# Substitutions in a nanobody against a clostridial L-dopachrome isomerase

The target is L-dopachrome isomerase from Clostridia.

Target sequence: MPYINLKTTKKVSDEKCEAIKTAFGKAIETFPGKTEAWLMVGIDDGARLWFKGDASSDSAIVDVELLGTTTNEYAEKMTAVVCDILNRELEISPDRIYVKYREYDKWGWNGQNF

Starting nanobody, numbered sequentially along the chain: QVQLVETGGGLVQAGGSLRLSCVASGGNYSINYMGWFRQAPGKERDFVAGINFKFDILYYQDSVKGRFTISRDNAKNTVYLQMNSLKPEDTAVYYCKAPLTRRDNRRRVAEVWGRGTLVTVSS

Predicted complex (target, then binder):
């Protein structure tokens, strides 16, 4: 049960939204037992973000949220994958991308918890 | 100063094969990722394939998956794009691109593009 949310200064076309959604669907497999079948992807484009006090270049912050636990190794690999995706699709420099991770022990769906 | 140079383009019949090369040269920079892009006349530049060197992750656009293979030769600072079963819609200028990181990790250098190599696939 994963969730990936992209927030970025970039305006993202419908075509690029589809490309990023598909790429994140594959990327979530970095975590053992996670697949696109339960993945929710959110994209917040055109956001007002300042990184290091600056908005003259595009930036992004990505939230990766998981039911269960993960390791630093898998998270580090996921960070590389997310940065590669955002660089190729949106031309955002990796040094202006944050990726952060949160583990949850409770997650609801369809009126019940897992 | 880092340069990326593409070679291997040319004219080929549909169904044929070509191998593109991207050679990186110059500077005290490391390349952790390289992507191939293509631009057909009147079209926007599209992602084709990419490689993450740190984790050996390969990326492919769906339209080329199974036909194109990206690989690298560590000893030669070279990334290859093997293009098989070429179709007329693969006709484009192909570019390689890399974001650069200085080896000392003190600051990042901006992205570098190659000049491109033309691939023409005749029907």

All structures and outcomes here are computed predictions, not experimental measurements.

## Trial 1: Ile57Ser

Ile57, in the binder's CDR2, rested against target Lys77. With serine there, predicted binding was much weaker than for the starting design, which remained the current lead. No reliable bound arrangement emerged. A small polar side chain probably could not replace the nonpolar surface that isoleucine offered to the lysine's hydrocarbon stem.

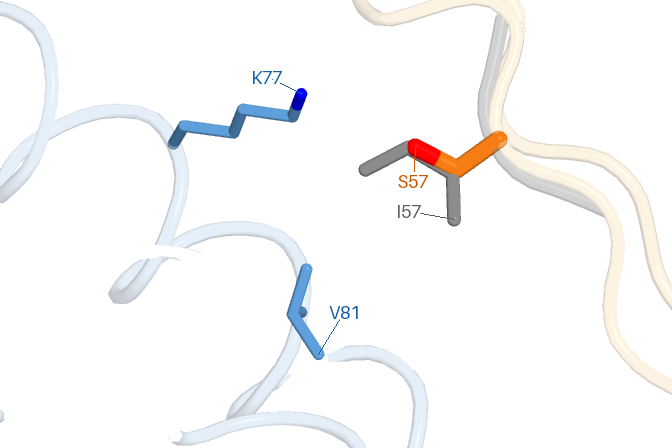
Ile57Ser overlaid on the earlier pose near target Lys77 and Val81, with the old side chain gray, the new one orange and target residues blue. In every panel, a dashed line is a polar contact in that particular model; the text follows the consensus of the predictions, so the two can differ.

## Trial 2: Tyr59Glu

Binder Tyr59, also in CDR2, lay against target Asp84 and hydrogen-bonded to it. Glutamate sharply reduced predicted binding, and the complex could not be modelled with confidence. The substitution likely replaced a hydrogen-bond donor with a charge that repels the aspartate.

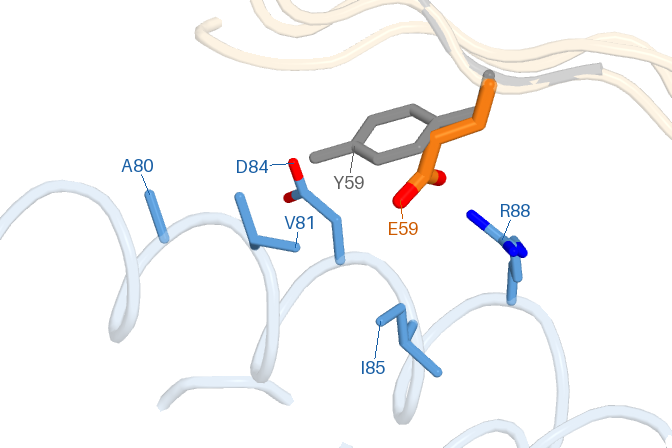
Tyr59Glu overlaid on the earlier pose, with target Ala80, Val81, Asp84, Ile85 and Arg88.

## Trial 3: Asn52Lys

Asn52 of CDR2 likewise touched and hydrogen-bonded to target Asp84. Lysine was computed to be highly unfavorable, leaving the binder's placement uncertain. Although its charge complements aspartate, it may have been too long for the space.

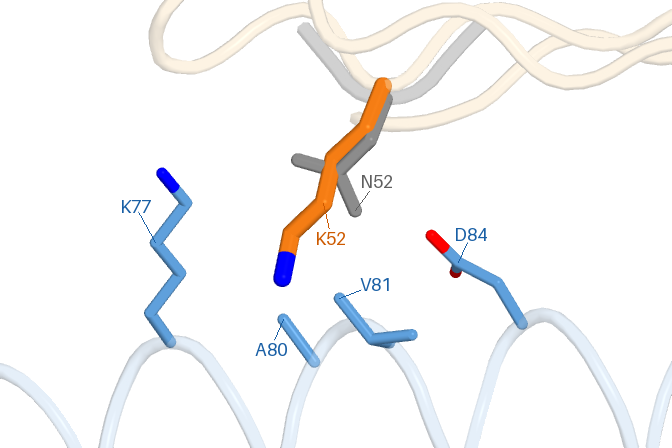
Asn52Lys overlaid on the earlier pose, with target Lys77, Ala80, Val81 and Asp84.

## Trial 4: Tyr59Leu

Leucine replaced the binder tyrosine that bonded to target Asp84. Predicted binding fell steeply, with no dependable pose. Leucine added no charge, so nonpolar bulk alone apparently could not substitute for the ring and its hydroxyl.

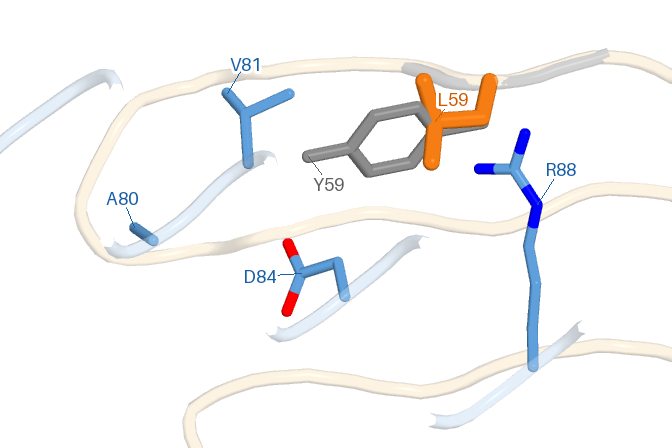
Tyr59Leu overlaid on the earlier pose, with target Ala80, Val81, Asp84 and Arg88.

## Trial 5: Tyr59Gly

Glycine removed the same side chain from beside target Asp84 altogether. Predicted binding was far weaker, and no convincing complex formed. Since glycine has no side chain to clash, the likely causes were lost contact and a looser backbone.

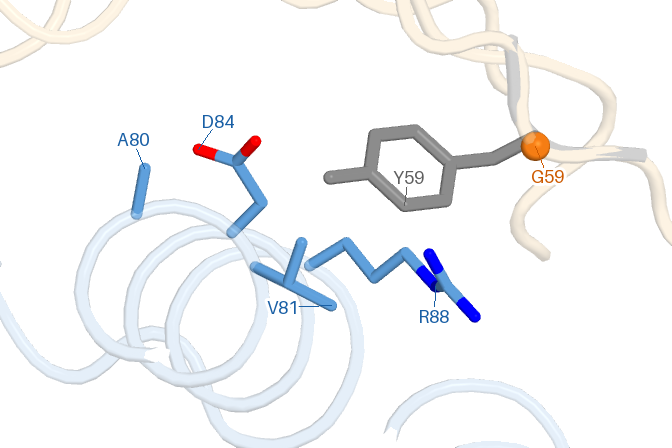
Tyr59Gly overlaid on the earlier pose, with target Ala80, Val81, Asp84 and Arg88.

## Trial 6: Asn52Leu

Leucine took the place of the binder amide that bonded to target Asp84. It greatly reduced predicted binding and left the docking unresolved. Leucine resembles asparagine in shape but cannot donate a side-chain hydrogen bond, so it may have covered the carboxylate without satisfying it.

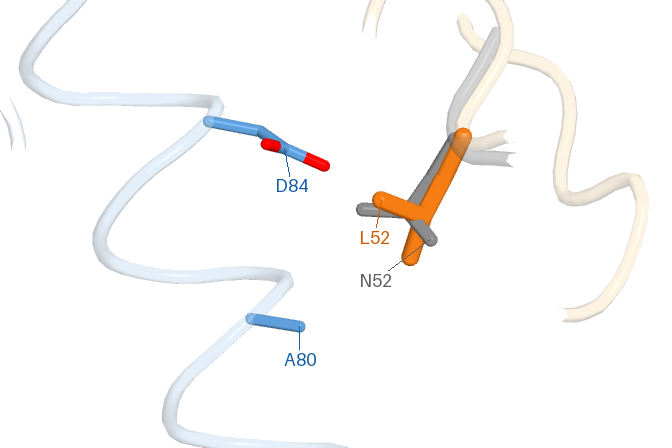
Asn52Leu overlaid on the earlier pose, with target Ala80 and Asp84.

## Trial 7: Phe55Glu

Phe55 of CDR2 lay across Glu76, Lys77 and Ala80 of a target helix. Glutamate was computed to be strongly unfavorable and gave no trustworthy pose. Losing the broad ring and bringing negative charge near Glu76 probably outweighed any attraction to Lys77.

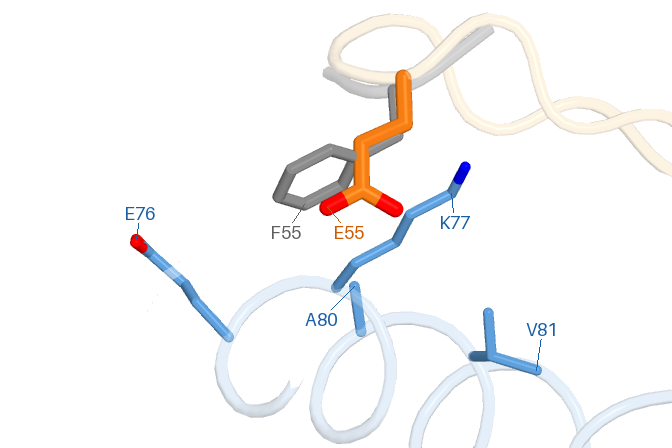
Phe55Glu overlaid on the earlier pose, with target Glu76, Lys77, Ala80 and Val81.

## Trial 8: Val109Thr

Val109, in the binder's CDR3, had no consistent contact with the target. Threonine improved predicted binding, and this variant became the current lead. Thr109 settled against Asp95 in a target loop, making both a side-chain and a backbone hydrogen bond. Keeping valine's branched shape while adding a hydroxyl plausibly suited this acidic spot.

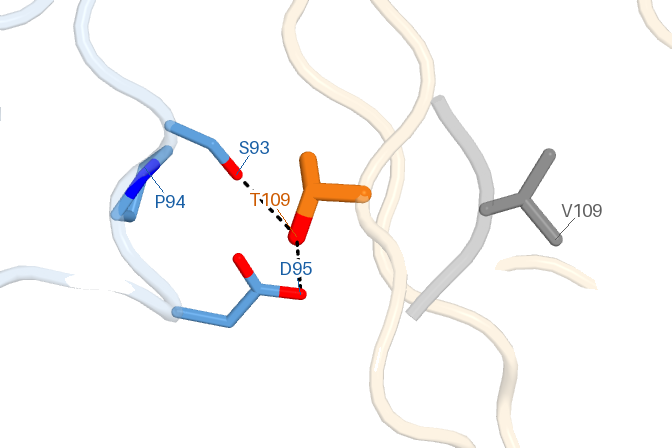
Val109Thr, with target Ser93, Pro94 and Asp95.

## Trial 9: Asn52Arg

Arginine replaced binder Asn52, the hydrogen-bond partner of target Asp84. Predicted binding was much weaker than for the current lead. Yet Arg52 touched target Ala80 and Asp84 and formed a salt bridge with the latter, while binder Lys54 gained another with target Glu76. Binder Pro99, however, lost contact with target Pro94. As with lysine, the long side chain may have fitted poorly, shifting the binder at a cost the salt bridges did not repay.

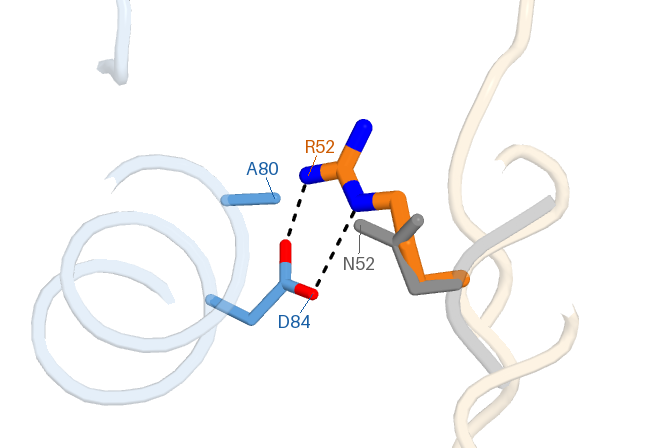
Asn52Arg, with target Ala80 and Asp84.

## Trial 10: Pro99Asn, Arg107Phe, Arg108Ile and Glu111Gln

Four CDR3 residues changed together. Pro99 had rested on target Asn87 and Pro94, Arg107 sat near the like-charged target Lys52, Arg108 grazed target Asp95, and Glu111 hydrogen-bonded to target Asn87. Predicted binding was stronger, and all four substitutions were carried forward.

Binder Asn99, Gln111 and the unaltered Lys97 now all hydrogen-bonded to Asn87, and Gln111 also reached target Ser93. Phe107 and Ile108 made no lasting contact, and Thr109 lost its backbone bond to Asp95. Richer bonding around Asn87 and relief of charge repulsion may both have helped, but no single substitution could be credited.

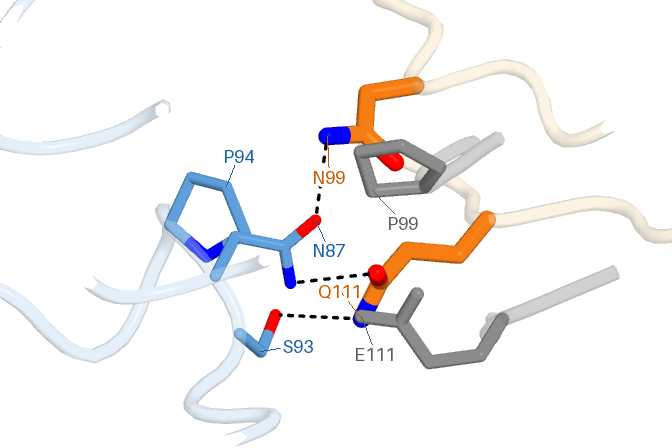
Glu111Gln and Pro99Asn, with target Asn87, Ser93 and Pro94.

## Trial 11: Arg102Pro

Arg102 of CDR3 did not regularly touch the target. Proline was computed to be favorable and joined the current lead. It made no steady contact either, but binder Ile57 gained contact with target Val81. Binder Thr109 reached target Pro94 and recovered its backbone bond to Asp95, while losing the side-chain bond. Proline restricts the backbone, so it may have steadied CDR3 in a useful shape.

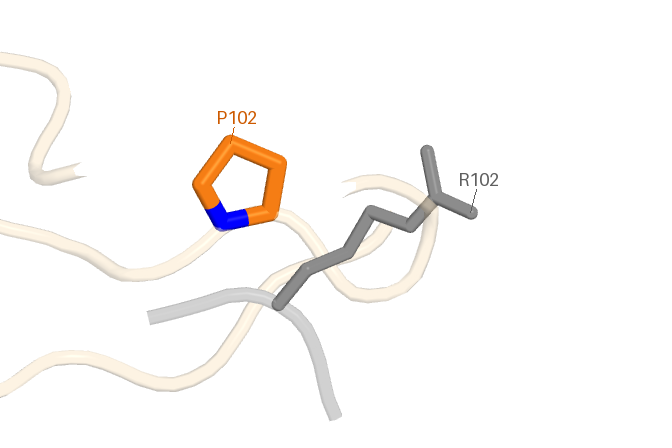
Arg102Pro, with no target residue near enough to be drawn.

## Trial 12: Tyr33Val, Phe55Tyr, Asn99Thr and Ile108Glu

Tyr33 of CDR1 had leaned on target Asp84, and Phe55 covered target Glu76, Lys77 and Ala80. Asn99 bonded to target Asn87, while Ile108 brushed target Asp95. Together, the substitutions reduced predicted binding and were dropped.

Val33 only grazed Asp84, Tyr55 missed Glu76, Thr99 lacked the hydrogen bond, and Glu108 brought an acid close to Asp95. Binder Tyr59 gained target Arg88 as Ile57 lost Val81. Several weakened contacts could explain the decline, and their effects could not be separated.

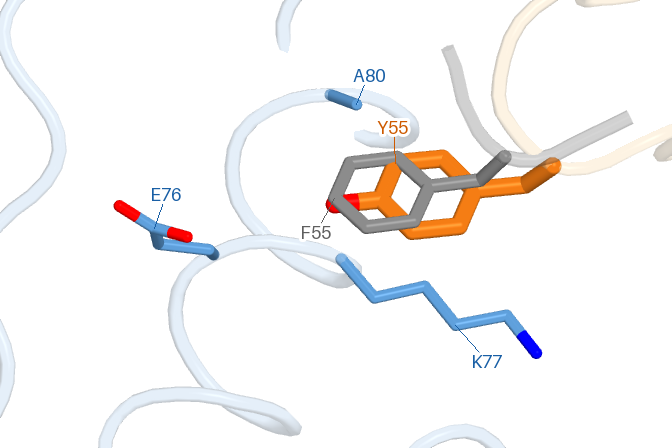
Phe55Tyr, with target Glu76, Lys77 and Ala80.

## Trial 13: Gln111Ser

Binder Gln111 hydrogen-bonded to target Asn87. With serine, predicted binding was essentially unchanged, and the current lead kept glutamine. Ser111 scarcely reached Asn87, and binder Thr109 lost its packing against target Asp95. The glutamine's bond seemed dispensable, perhaps because Lys97 and Asn99 also engaged Asn87.

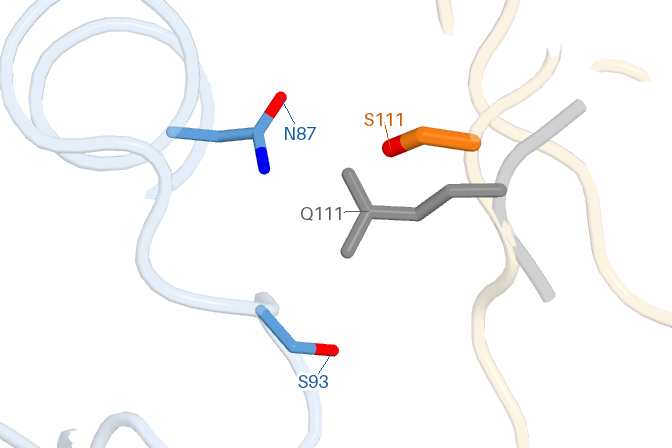
Gln111Ser, with target Asn87 and Ser93.

## Trial 14: Tyr59Gln

Binder Tyr59 still touched and bonded to target Asp84. Glutamine made predicted binding weaker. Gln59 hydrogen-bonded to target Arg88 instead, which apparently did not compensate for leaving Asp84. The loss was milder than with earlier replacements here, though those were made in a different design.

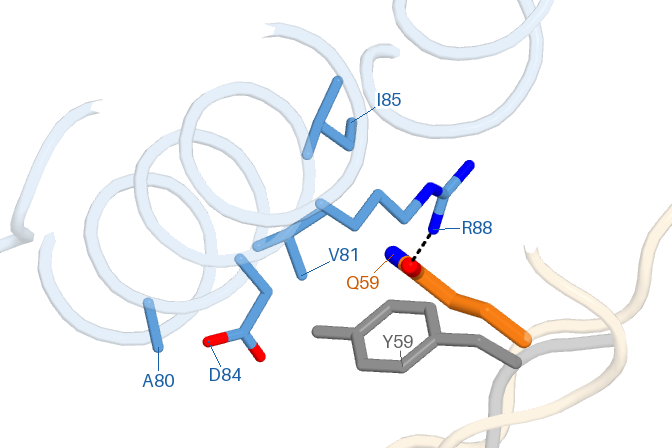
Tyr59Gln, with target Ala80, Val81, Asp84, Ile85 and Arg88.

## Trial 15: Tyr33Leu, Tyr59Phe, Ile108Leu and Thr109Ser

Both binder tyrosines had contacted target Asp84, Tyr59 with a hydrogen bond. Ile108 skimmed target Asp95, and Thr109 engaged Pro94 and Asp95. The combination greatly reduced predicted binding and yielded no credible pose. Phenylalanine lacks the hydroxyl needed for the Asp84 bond, a plausible contributor, but the other substitutions may have mattered too.

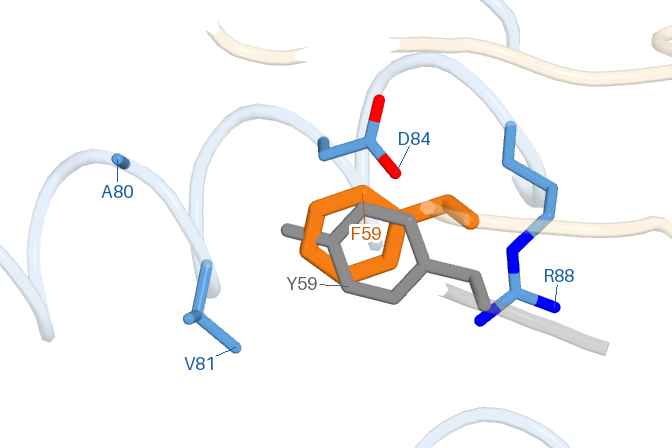
Tyr59Phe overlaid on the earlier design, with target Ala80, Val81, Asp84 and Arg88.

## Trial 16: Ile108Val

Binder Ile108 made only glancing contact with target Asp95. Valine left predicted binding about the same and was not retained. Val108 was equally peripheral, which likely explains why one carbon mattered little. Elsewhere, binder Tyr59 gained target Arg88 and Ile57 lost target Val81.

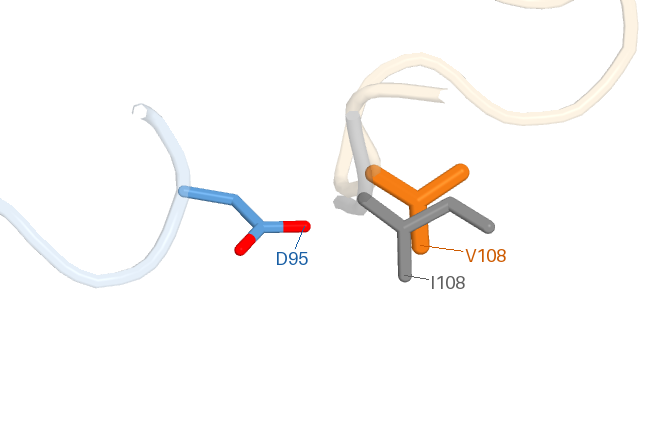
Ile108Val, with target Asp95.

## Trial 17: Thr109Ala

Binder Thr109 lay against target Pro94 and Asp95, with a backbone hydrogen bond to Asp95. Alanine was computed to be highly unfavorable. Ala109 still touched Asp95, but the Pro94 contact and backbone bond disappeared, as did the contact between Ile57 and target Val81. Threonine's side chain may therefore have helped position the backbone for bonding.

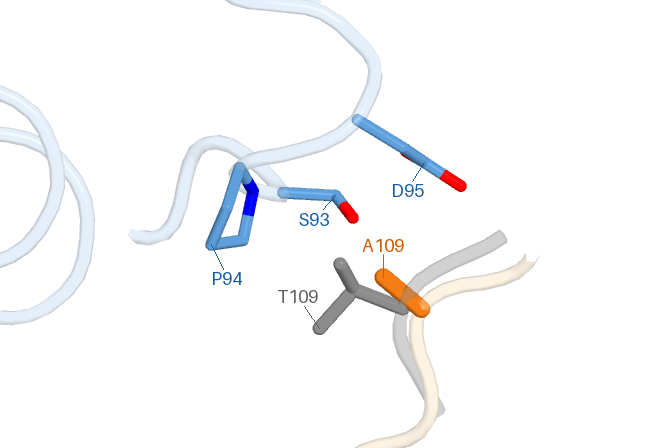
Thr109Ala, with target Ser93, Pro94 and Asp95.

## Trial 18: Thr109Pro

Proline replaced the same binder threonine at target Pro94 and Asp95. Predicted binding dropped sharply. Pro109 had no persistent target contact, and Ile57 lost target Val81, although binder Lys54 gained a salt bridge with target Glu76. Proline lacks a backbone NH and constrains the chain, either of which could have broken the attachment to Asp95.

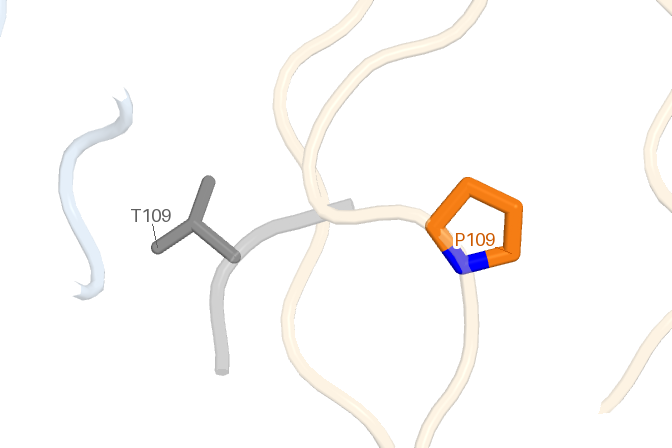
Thr109Pro, with the earlier binder overlaid on the new pose and no target residue near enough to be drawn.

## Trial 19: Phe55Glu

Glutamate again replaced the binder ring spanning target Glu76, Lys77 and Ala80, now alongside the accumulated CDR3 substitutions. Predicted binding was far weaker than for the current lead. This time a pose was obtained, in which Glu55 touched only Lys77. The remodelled CDR3 apparently could not offset the lost aromatic surface and added charge.

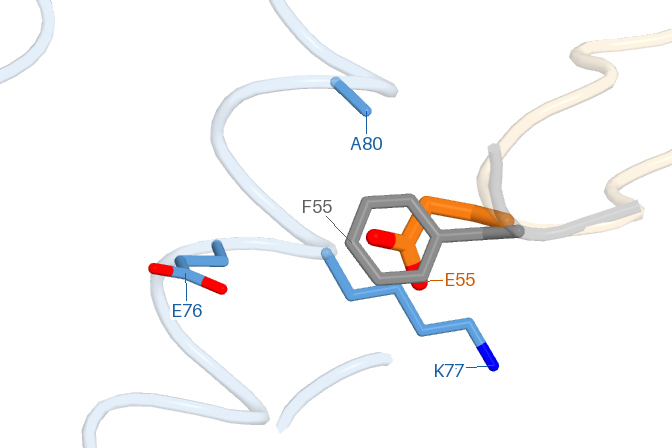
Phe55Glu, with target Glu76, Lys77 and Ala80.

## The resulting design

The best design came from trial 11 and carried Pro99Asn, Arg102Pro, Arg107Phe, Arg108Ile, Val109Thr and Glu111Gln, all in CDR3. Its predicted binding was much stronger than that of the starting design, and its interface was modelled with confidence.

Final sequence: QVQLVETGGGLVQAGGSLRLSCVASGGNYSINYMGWFRQAPGKERDFVAGINFKFDILYYQDSVKGRFTISRDNAKNTVYLQMNSLKPEDTAVYYCKANLTPRDNRFITAQVWGRGTLVTVSS

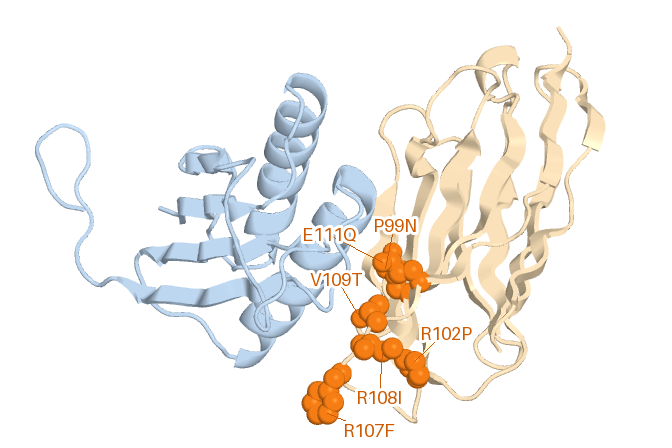
The final complex, with the target pale blue, the binder pale orange and side chains that differ from the start as orange spheres.

## What the predictions favor for this target

On the helical surface, the predictions favored neutral hydrogen-bond donors for target Asp84: a compact asparagine at binder position 52 and tyrosine at 59, with Tyr33 packed alongside. They favored an aromatic ring at 55 over target Glu76, Lys77 and Ala80, and a nonpolar side chain at 57 near Val81. Framework Phe37 and Phe47 rested on target Arg88 but were never varied.

In CDR3, the favored design had polar partners for target Asn87 at positions 97, 99 and 111, threonine at 109 against target Pro94 and Asp95, and proline at 102 away from the interface. Position 111 tolerated serine, and 108 tolerated valine.

The predictions disfavored glutamate at 55 or 59, long basic side chains or leucine at 52, serine at 57, and alanine or proline at 109. No replacement for Tyr59 matched it, and added salt bridges did not make up for a disturbed fit.